The target is a methyl-accepting chemotaxis protein from Gammaproteobacteria.

Target sequence: MDEAIALIGQLNEQSRSIEAIVSTISAIADQTNLLALNAAIEAARAGEQGRGFAVVADEVRQLAARTSLSTDEIARVVQKNRELTARVTDDMAGVAGSAELGKQQIAGVDKLMSEIHQEADRVSQTVSALSI

Starting nanobody sequence, numbered sequentially: QVQLVESGGGLVQSGDSLRLSCTASGRISGIYLMGWYRQAPGKRRELVADITRSGSIYYADSVKGRFTISRDNTKDTVYLQMNSLKPEDTAVYYCNALGARTMDEYWGKGTQVTVSS

Here is the predicted structure of the unmutated complex.
């Protein structure tokens, strides 16, 4: 139980680290897209001499766009991981609650057994009194 | 500050259709993911469908082929078209969004969908 709770804590910390990395990569992709757009503009201003540079700038823009799409998918995975971790945490709390109820029920049975023992003693005394 | 507002819930008959919508209001600097969860009485909240900024879609197996999610990024709005509704679909449906800058989660207050047989 305690070991599993510690592992869940580690998973939460790892998820937060991944969130920060995803945010950073997304920001880099956005910045890369803007830089490539600016490069495409300058290539257009250079006319014929800029045609090869314009092709490269457009390729970089497309790469930045694909990077942004990939970070969106990673964000979905990270959110699903947070949800799974929350479910496991809730399940563990439920198990702890069920264990406490079981302990209370066992204590109730122990009390009942004590009462049965007392009744058996009374019966034994009654039977002994009848033998004479 | 940021609010998700659901609409389109109601009471319908088995086999009917409903369309839910959810709009993010307030200042959100982009949203990675928007989606729908549902919670039936006595059950866990479960993911129904979600959609990324780029249009990548996930559906829970229980709703595939019957529900369609779509998104309008210019309005920060997500839609859930629910066809061939079953009594098992009865739940409170919650809108969910994941913010792009901080990956903060936002939740709506929920809208009730009741499907009678």
């Amino acid at each position: 139980m305690d070991e599993a709770i510690a592992l869940i804590g580690q998973l939460n910390e790892q998820s937060r680290s991944i969130e920060a990395i995803v945010s950073t990569i997304s920001a880099i992709a956005d910045q890369t897209n803007l830089l490539a757009l600016n490069a495409a503009i300058e290539a257009a201003r250079a006319g014929e001499q800029g045609r090869g540079f314009a092709v490269v700038a457009d390729e970089v823009r497309q790469l930045a766009a694909r990077t942004s799409l990939s970070t969106d998918e990673i964000a979905r995975v990270v959110q699903k991981n947070r949800e799974l971790t929350a479910r496991v945490t809730d399940d563990m709390a439920g198990v702890a609650g069920s264990a406490e109820l079981g302990k209370q029920q066992i204590a109730g049975v122990d009390k009942l057994m004590s009462e049965i023992h007392q009744e058996a003693d009374r019966v034994s005394q009654t039977v002994s009194a009848l033998s004479i | 500050q940021v609010q998700l507002v659901e609409s389109g819930g109601g009471l319908v008959q088995s086999g009917d259709s409903l369309r839910l919508s959810c709009t993010a209001s307030g200042r959100i600097s982009g949203i990675y993911l928007m989606g729908w969860y549902r919670q039936a009485p006595g059950k866990r909240r479960e993911l129904v469908a979600d959609i990324t900024r780029s249009g990548s879609i996930y559906y829970a197996d229980s709703v595939k082929g019957r529900f369609t999610i779509s998104r309008d990024n210019t309005k920060d709005t997500v839609y859930l078209q629910m066809n061939s509704l079953k009594p098992e679909d009865t739940a409170v449906y919650y809108c969910n969004a994941l913010g792009a800058r901080t990956m903060d989660e936002y939740w709506g207050k929920g809208t009730q969908v009741t499907v009678s047989s």

All structures and outcomes here are computed rather than measured, with each mutation's effect inferred from how a structure prediction rates the interface.

Is tyrosine in place of the binder's Ala100 bad news for binding? This CDR3 residue has no assignable contacts, since the starting design has no reliable placement on the target.

Result: Yes, predicted binding suffers, and the starting design remains the template, the best design so far on which each step builds. The variant cannot be placed reliably either, so contacts offer no explanation.

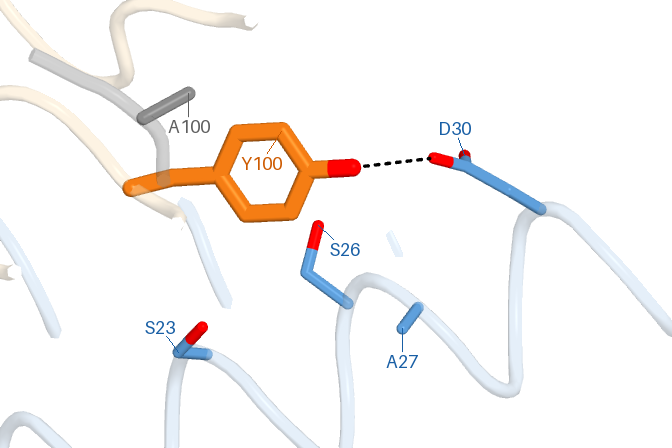
Tyrosine (orange) in place of the binder's Ala100 (gray), with target Ser23, Ser26, Ala27 and Asp30 (blue). Each close-up shows one of several predicted models, with close polar atoms joined by dashes; the text follows the consensus of the predictions, so the two can differ.

Does valine in place of Leu33, a CDR1 residue whose contacts are likewise unknown, make the nanobody a weaker binder?

Result: Not weaker; it is predicted to be stronger, in fact, and becomes the template. The nanobody now settles into a defined position, with Val33 against target Arg76. The shorter side chain may leave room for that arginine to fit.

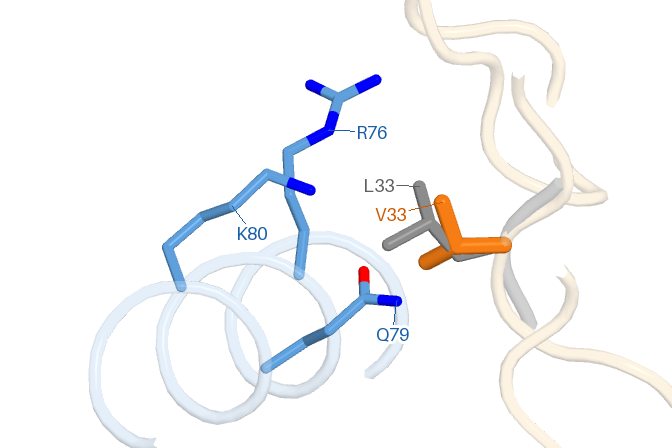
Valine in place of the binder's Leu33, with target Arg76, Gln79 and Lys80.

What is the net effect of tryptophan in place of the binder's Asp50, a CDR2 residue that forms salt bridges with target Arg76 and Lys80?

Result: A large net loss in predicted binding, so Asp50 stays. The binding arrangement becomes uncertain, probably because a bulky, neutral ring cannot pair with these positive charges.

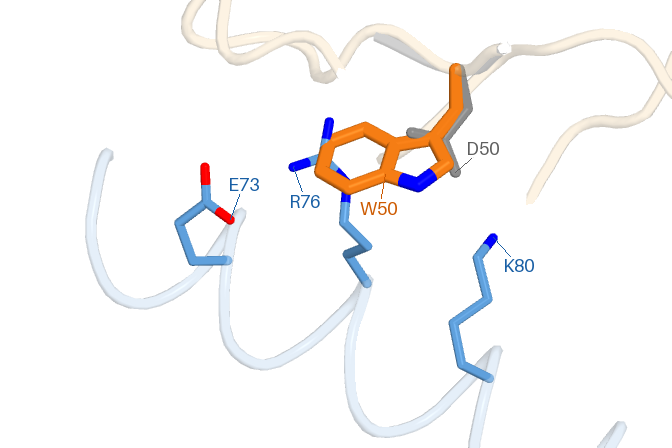
Tryptophan in place of the binder's Asp50, overlaid on the template's pose, with target Glu73, Arg76 and Lys80.

Is phenylalanine in place of the binder's Met103 bad news? This CDR3 methionine rests against target Glu19, Ala75 and Val78, while its backbone hydrogen-bonds to Arg82.

Result: No, good news: predicted binding rises, and the mutation joins the template. Phe103 keeps those contacts and also reaches target Val22, suggesting that the ring fills this largely nonpolar patch better. Elsewhere, binder Glu105 gains a salt bridge to target Arg82, and binder Tyr32 loses contact with Val22.

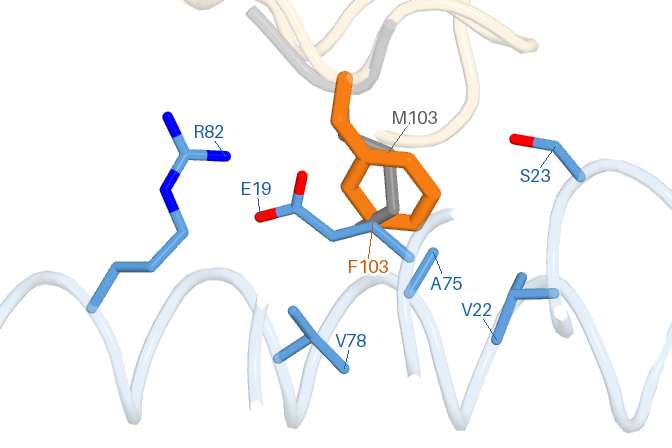
Phenylalanine in place of the binder's Met103, with target Glu19, Val22, Ala75, Val78 and Arg82.

Might serine in place of the binder's Thr52, which leans on target Arg76 from CDR2, make for a weaker binder?

Result: Yes, a far weaker one in the prediction, and Thr52 is kept. The variant has no dependable placement. Serine retains the hydroxyl but lacks the methyl group, which may support packing or the loop's shape.

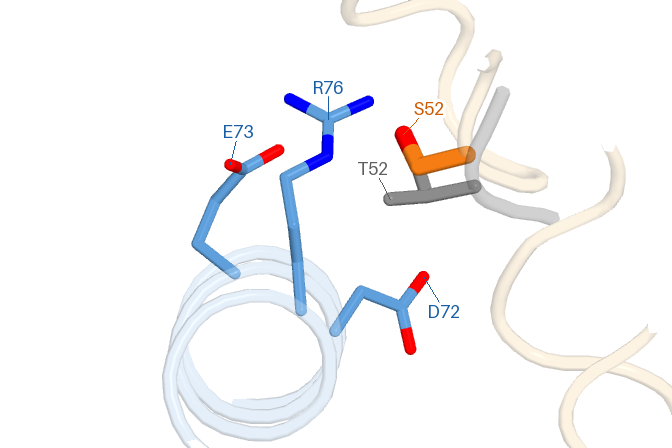
Serine in place of the binder's Thr52, with target Asp72, Glu73 and Arg76.

What is the net effect of asparagine in place of the binder's Arg101, whose backbone in CDR3 hydrogen-bonds to target Ser23?

Result: Essentially no net effect is predicted, and the template is unchanged. The bond survives, as suits an interaction made by the backbone. Binder Ser54 also gains hydrogen bonds to target Asp72, without evident benefit.

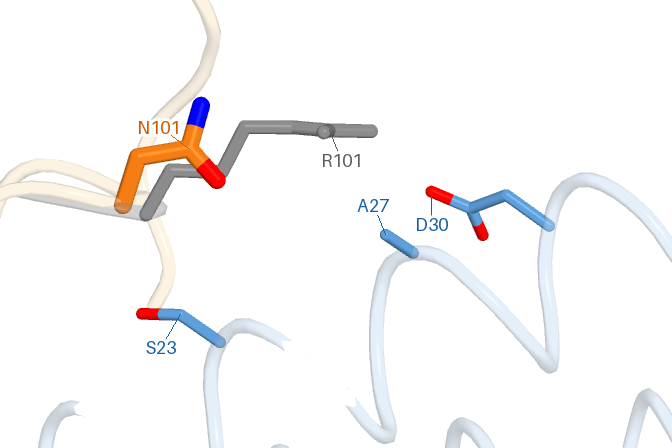
Asparagine in place of the binder's Arg101, with target Ser23, Ala27 and Asp30.

Is leucine in place of the binder's Phe103 bad news? The ring lies against target Glu19, Val22, Ala75 and Val78, with the backbone bonded to Arg82.

Result: Yes, predicted binding suffers badly, so Phe103 stays. The complex is no longer well defined. Being hydrophobic is apparently not enough, and leucine may lack the reach of either phenylalanine or methionine.

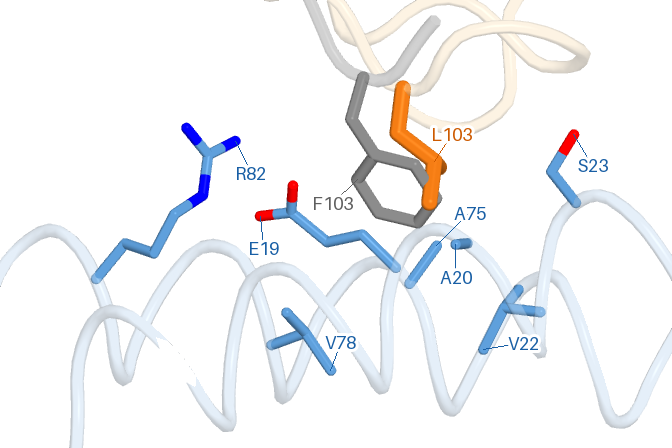
Leucine in place of the binder's Phe103, with target Glu19, Val22, Ala75 and Val78.

Does phenylalanine in place of the binder's Ile51, a CDR2 residue that only grazes target Arg76, weaken binding?

Result: The modelled binding is not weaker, just about equivalent, and Ile51 stays. The ring also only grazes Arg76, so its extra bulk probably adds little to the interface. Hydrogen bonds again appear between binder Ser54 and target Asp72.

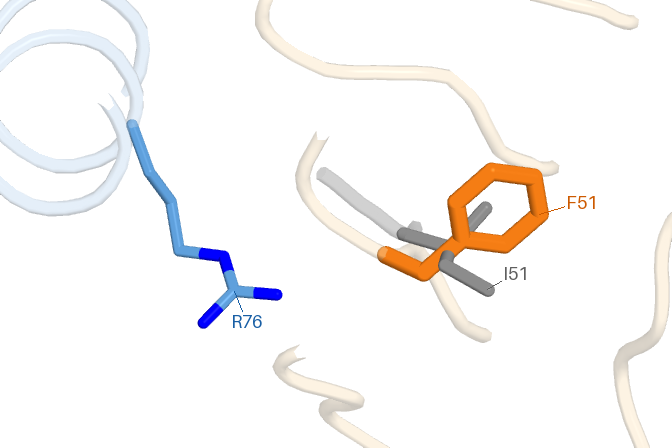
Phenylalanine in place of the binder's Ile51, with target Arg76.

What is the net effect of serine in place of the binder's Leu98, which sits against target Ala75 and Gln79 from CDR3?

Result: A large net loss in computed binding, and the template keeps Leu98. No trustworthy arrangement emerges. A small polar side chain probably leaves uncovered the stretch of helix that leucine buries.

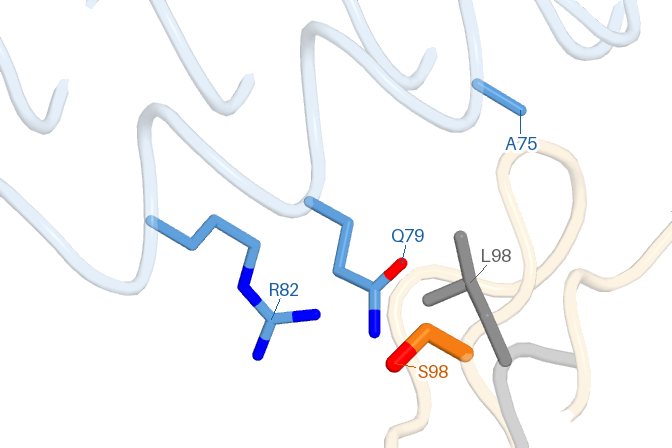
Serine in place of the binder's Leu98, with target Ala75, Gln79 and Arg82.

Is threonine in place of the binder's Ser54, a CDR2 residue touching target Leu69, bad news?

Result: No, it's neutral news: predicted binding is about the same, and Ser54 stays. Threonine keeps the Leu69 contact and adds a hydrogen bond to target Asp72. That bond may merely replace one with water, for little overall gain.

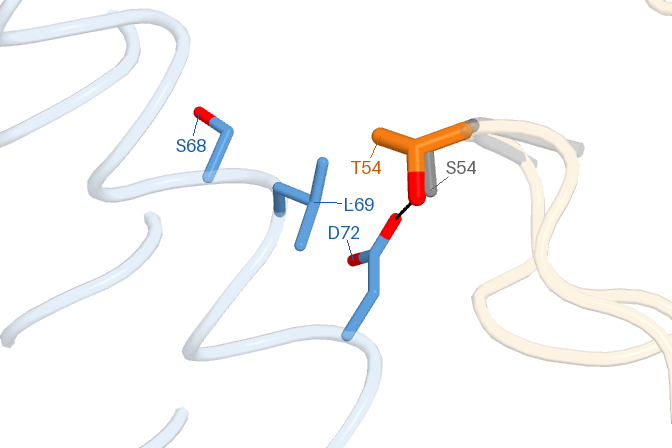
Threonine in place of the binder's Ser54, with target Ser68, Leu69 and Asp72.

Would phenylalanine in place of the binder's Leu98, the neighbour of target Ala75 and Gln79, give a weaker binder?

Result: Yes, a much weaker binder is predicted, and the mutation is dropped. The nanobody loses its defined position. With serine also unfavorable, the site seems to need a particular size and shape, which a rigid ring may not match.

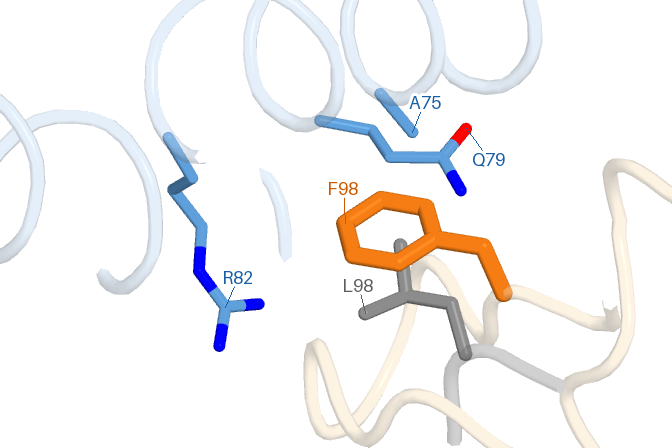
Phenylalanine in place of the binder's Leu98, with target Ala75, Gln79 and Arg82.

What is the net effect of glycine in place of the binder's Tyr32, a CDR1 residue lying against target Ser26 and Ala75?

Result: No appreciable net effect is predicted, so Tyr32 stays. Glycine only brushes target Asp72, and binder Ser54 loses contact with target Leu69. However, binder Arg53 now touches Leu69 and forms hydrogen bonds with target Ser68 and Asp72, which may compensate for the missing ring.

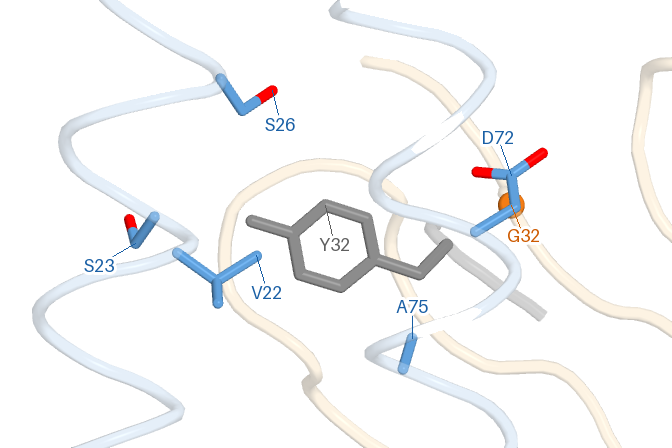
Glycine in place of the binder's Tyr32, with target Ser26, Asp72 and Ala75.

Is tyrosine in place of the binder's Ala100 bad news on the present template, where the alanine makes no consistent contact with the target?

Result: No, very good news: predicted binding rises sharply, and this variant becomes the template. Tyr100 lies against target Ser26, hydrogen-bonding to its backbone and to target Asp30. Binder Arg53 gains a salt bridge to Asp30, while binder Tyr32 and Ser54 gain hydrogen bonds to target Ser26 and Asp72, respectively. The same mutation is unfavorable in the first step, so its benefit seems to depend on Val33, Phe103 or both positioning the nanobody.

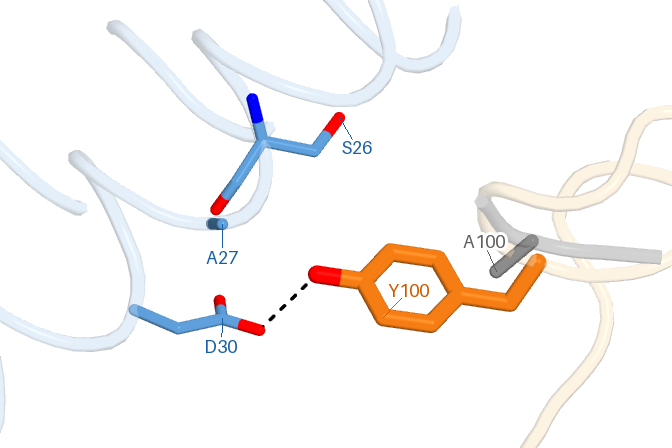
Tyrosine in place of the binder's Ala100, with target Ser26, Ala27 and Asp30.

Does glutamine in place of the binder's Tyr32 make a weaker binder? The tyrosine now hydrogen-bonds to target Ser26 and rests against Ser26, Asp72 and Ala75.

Result: Yes, a weaker binder is expected, and Tyr32 is retained. Glutamine touches Ala75 and hydrogen-bonds to Asp72 but lets go of Ser26, which binder Arg101 now touches. Binder Val33 loses contact with target Arg76, and binder Arg53 loses its packing and salt bridge with Asp72. Since glycine is tolerated on the earlier template, the cost may come from glutamine disturbing its neighbours, or from the ring mattering more alongside Tyr100.

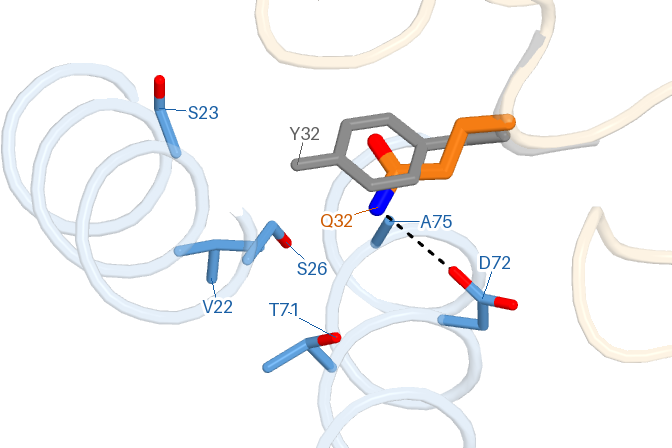
Glutamine in place of the binder's Tyr32, with target Ser26, Asp72 and Ala75.

What is the net effect of methionine in place of the binder's Phe103, restoring the original residue where the ring meets target Glu19, Val22, Ala75 and Val78?

Result: A large net loss in predicted binding, so Phe103 stays. Methionine keeps the other contacts but misses Val22. Binder Arg53 also loses its salt bridge to target Asp30, and binder Arg101 its hydrogen bond to the backbone of target Ser23. The ring may therefore steady the interface beyond its own patch.

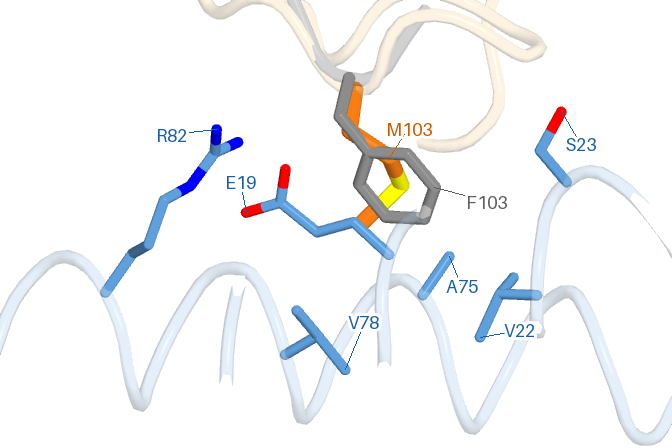
Methionine in place of the binder's Phe103, with target Glu19, Val22, Ser23, Ala75 and Val78.

Is histidine in place of the binder's Leu98, still in contact with target Ala75 and Gln79, bad news?

Result: Yes, computed binding suffers greatly, and the template is unchanged. The variant cannot be placed with confidence. Histidine is both polar and ring-shaped, so it may combine the drawbacks of serine and phenylalanine here.

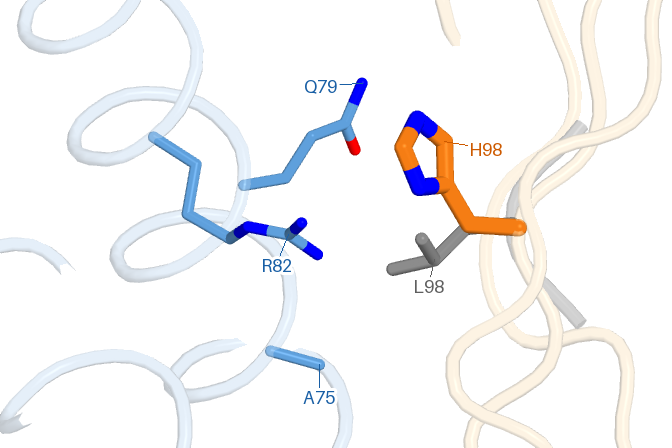
Histidine in place of the binder's Leu98, with target Ala75, Gln79 and Arg82.

Might alanine in place of the binder's Phe103, which spans target Glu19, Val22, Ala75 and Val78, make a weaker binder?

Result: Yes, a far weaker one by prediction, and the mutation is not kept. The binding position becomes uncertain, presumably because a lone methyl group cannot cover the patch.

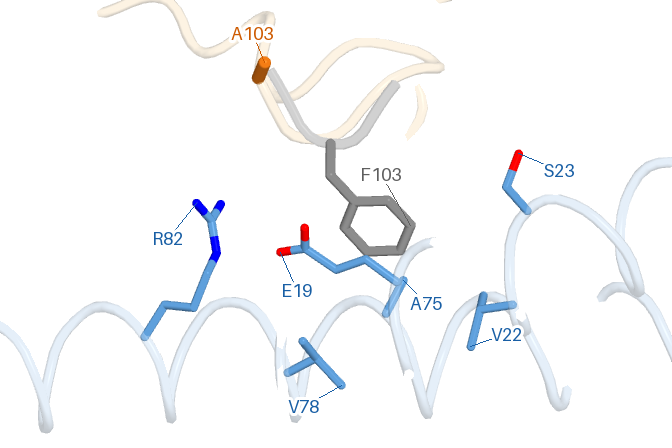
Alanine in place of the binder's Phe103, with target Glu19, Val22, Ala75 and Val78.

Which design comes out best overall?

It carries valine in place of Leu33, tyrosine in place of Ala100 and phenylalanine in place of Met103. Its predicted binding is far better than the starting design's, and its interface is modelled with confidence.

Final sequence: QVQLVESGGGLVQSGDSLRLSCTASGRISGIYVMGWYRQAPGKRRELVADITRSGSIYYADSVKGRFTISRDNTKDTVYLQMNSLKPEDTAVYYCNALGYRTFDEYWGKGTQVTVSS

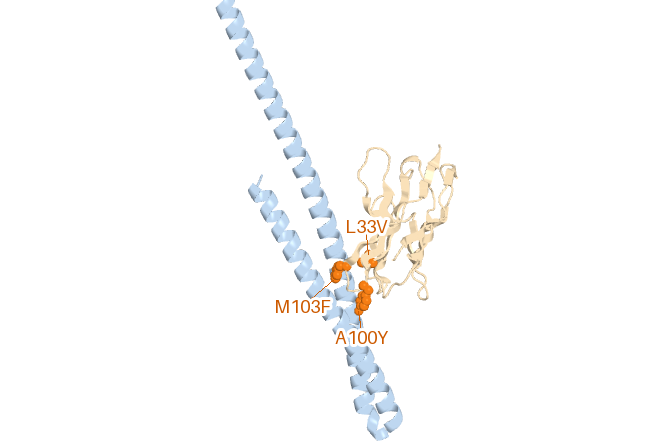
The whole final complex, with the target in pale blue, the binder in pale orange and the mutated side chains as orange spheres.

What does this target want from a binder?

The predictions favor closely fitted CDR3 side chains against the target's helices. At binder position 103, phenylalanine does best on the patch around target Val22, Ala75 and Val78, ahead of methionine, leucine and alanine. At position 98, leucine suits target Ala75 and Gln79 far better than serine, phenylalanine or histidine. With Val33 and Phe103 present, the binder benefits from tyrosine at position 100, which reaches target Ser26 and Asp30.

Around target Arg76, the predictions favor a compact valine at binder position 33, threonine at 52 and aspartate at 50, whose negative charge also pairs with target Lys80. Binder Tyr32 is worth keeping over glutamine. The modelled interface also includes salt bridges from binder Arg53 to target Asp30 and Asp72, and framework contacts from Tyr37, Arg44 and Leu47 to target Glu83, Asp91 and Lys80, respectively, though no step tests these binder residues.

Binder positions 51, 54 and 101 tolerate the mutations tried without improving, so an extra modelled hydrogen bond need not mean a gain. The predictions argue most strongly against shrinking the binder's Phe103, putting a polar or ring-shaped residue at Leu98, trading Asp50's charge for bulk, or removing Thr52's methyl group.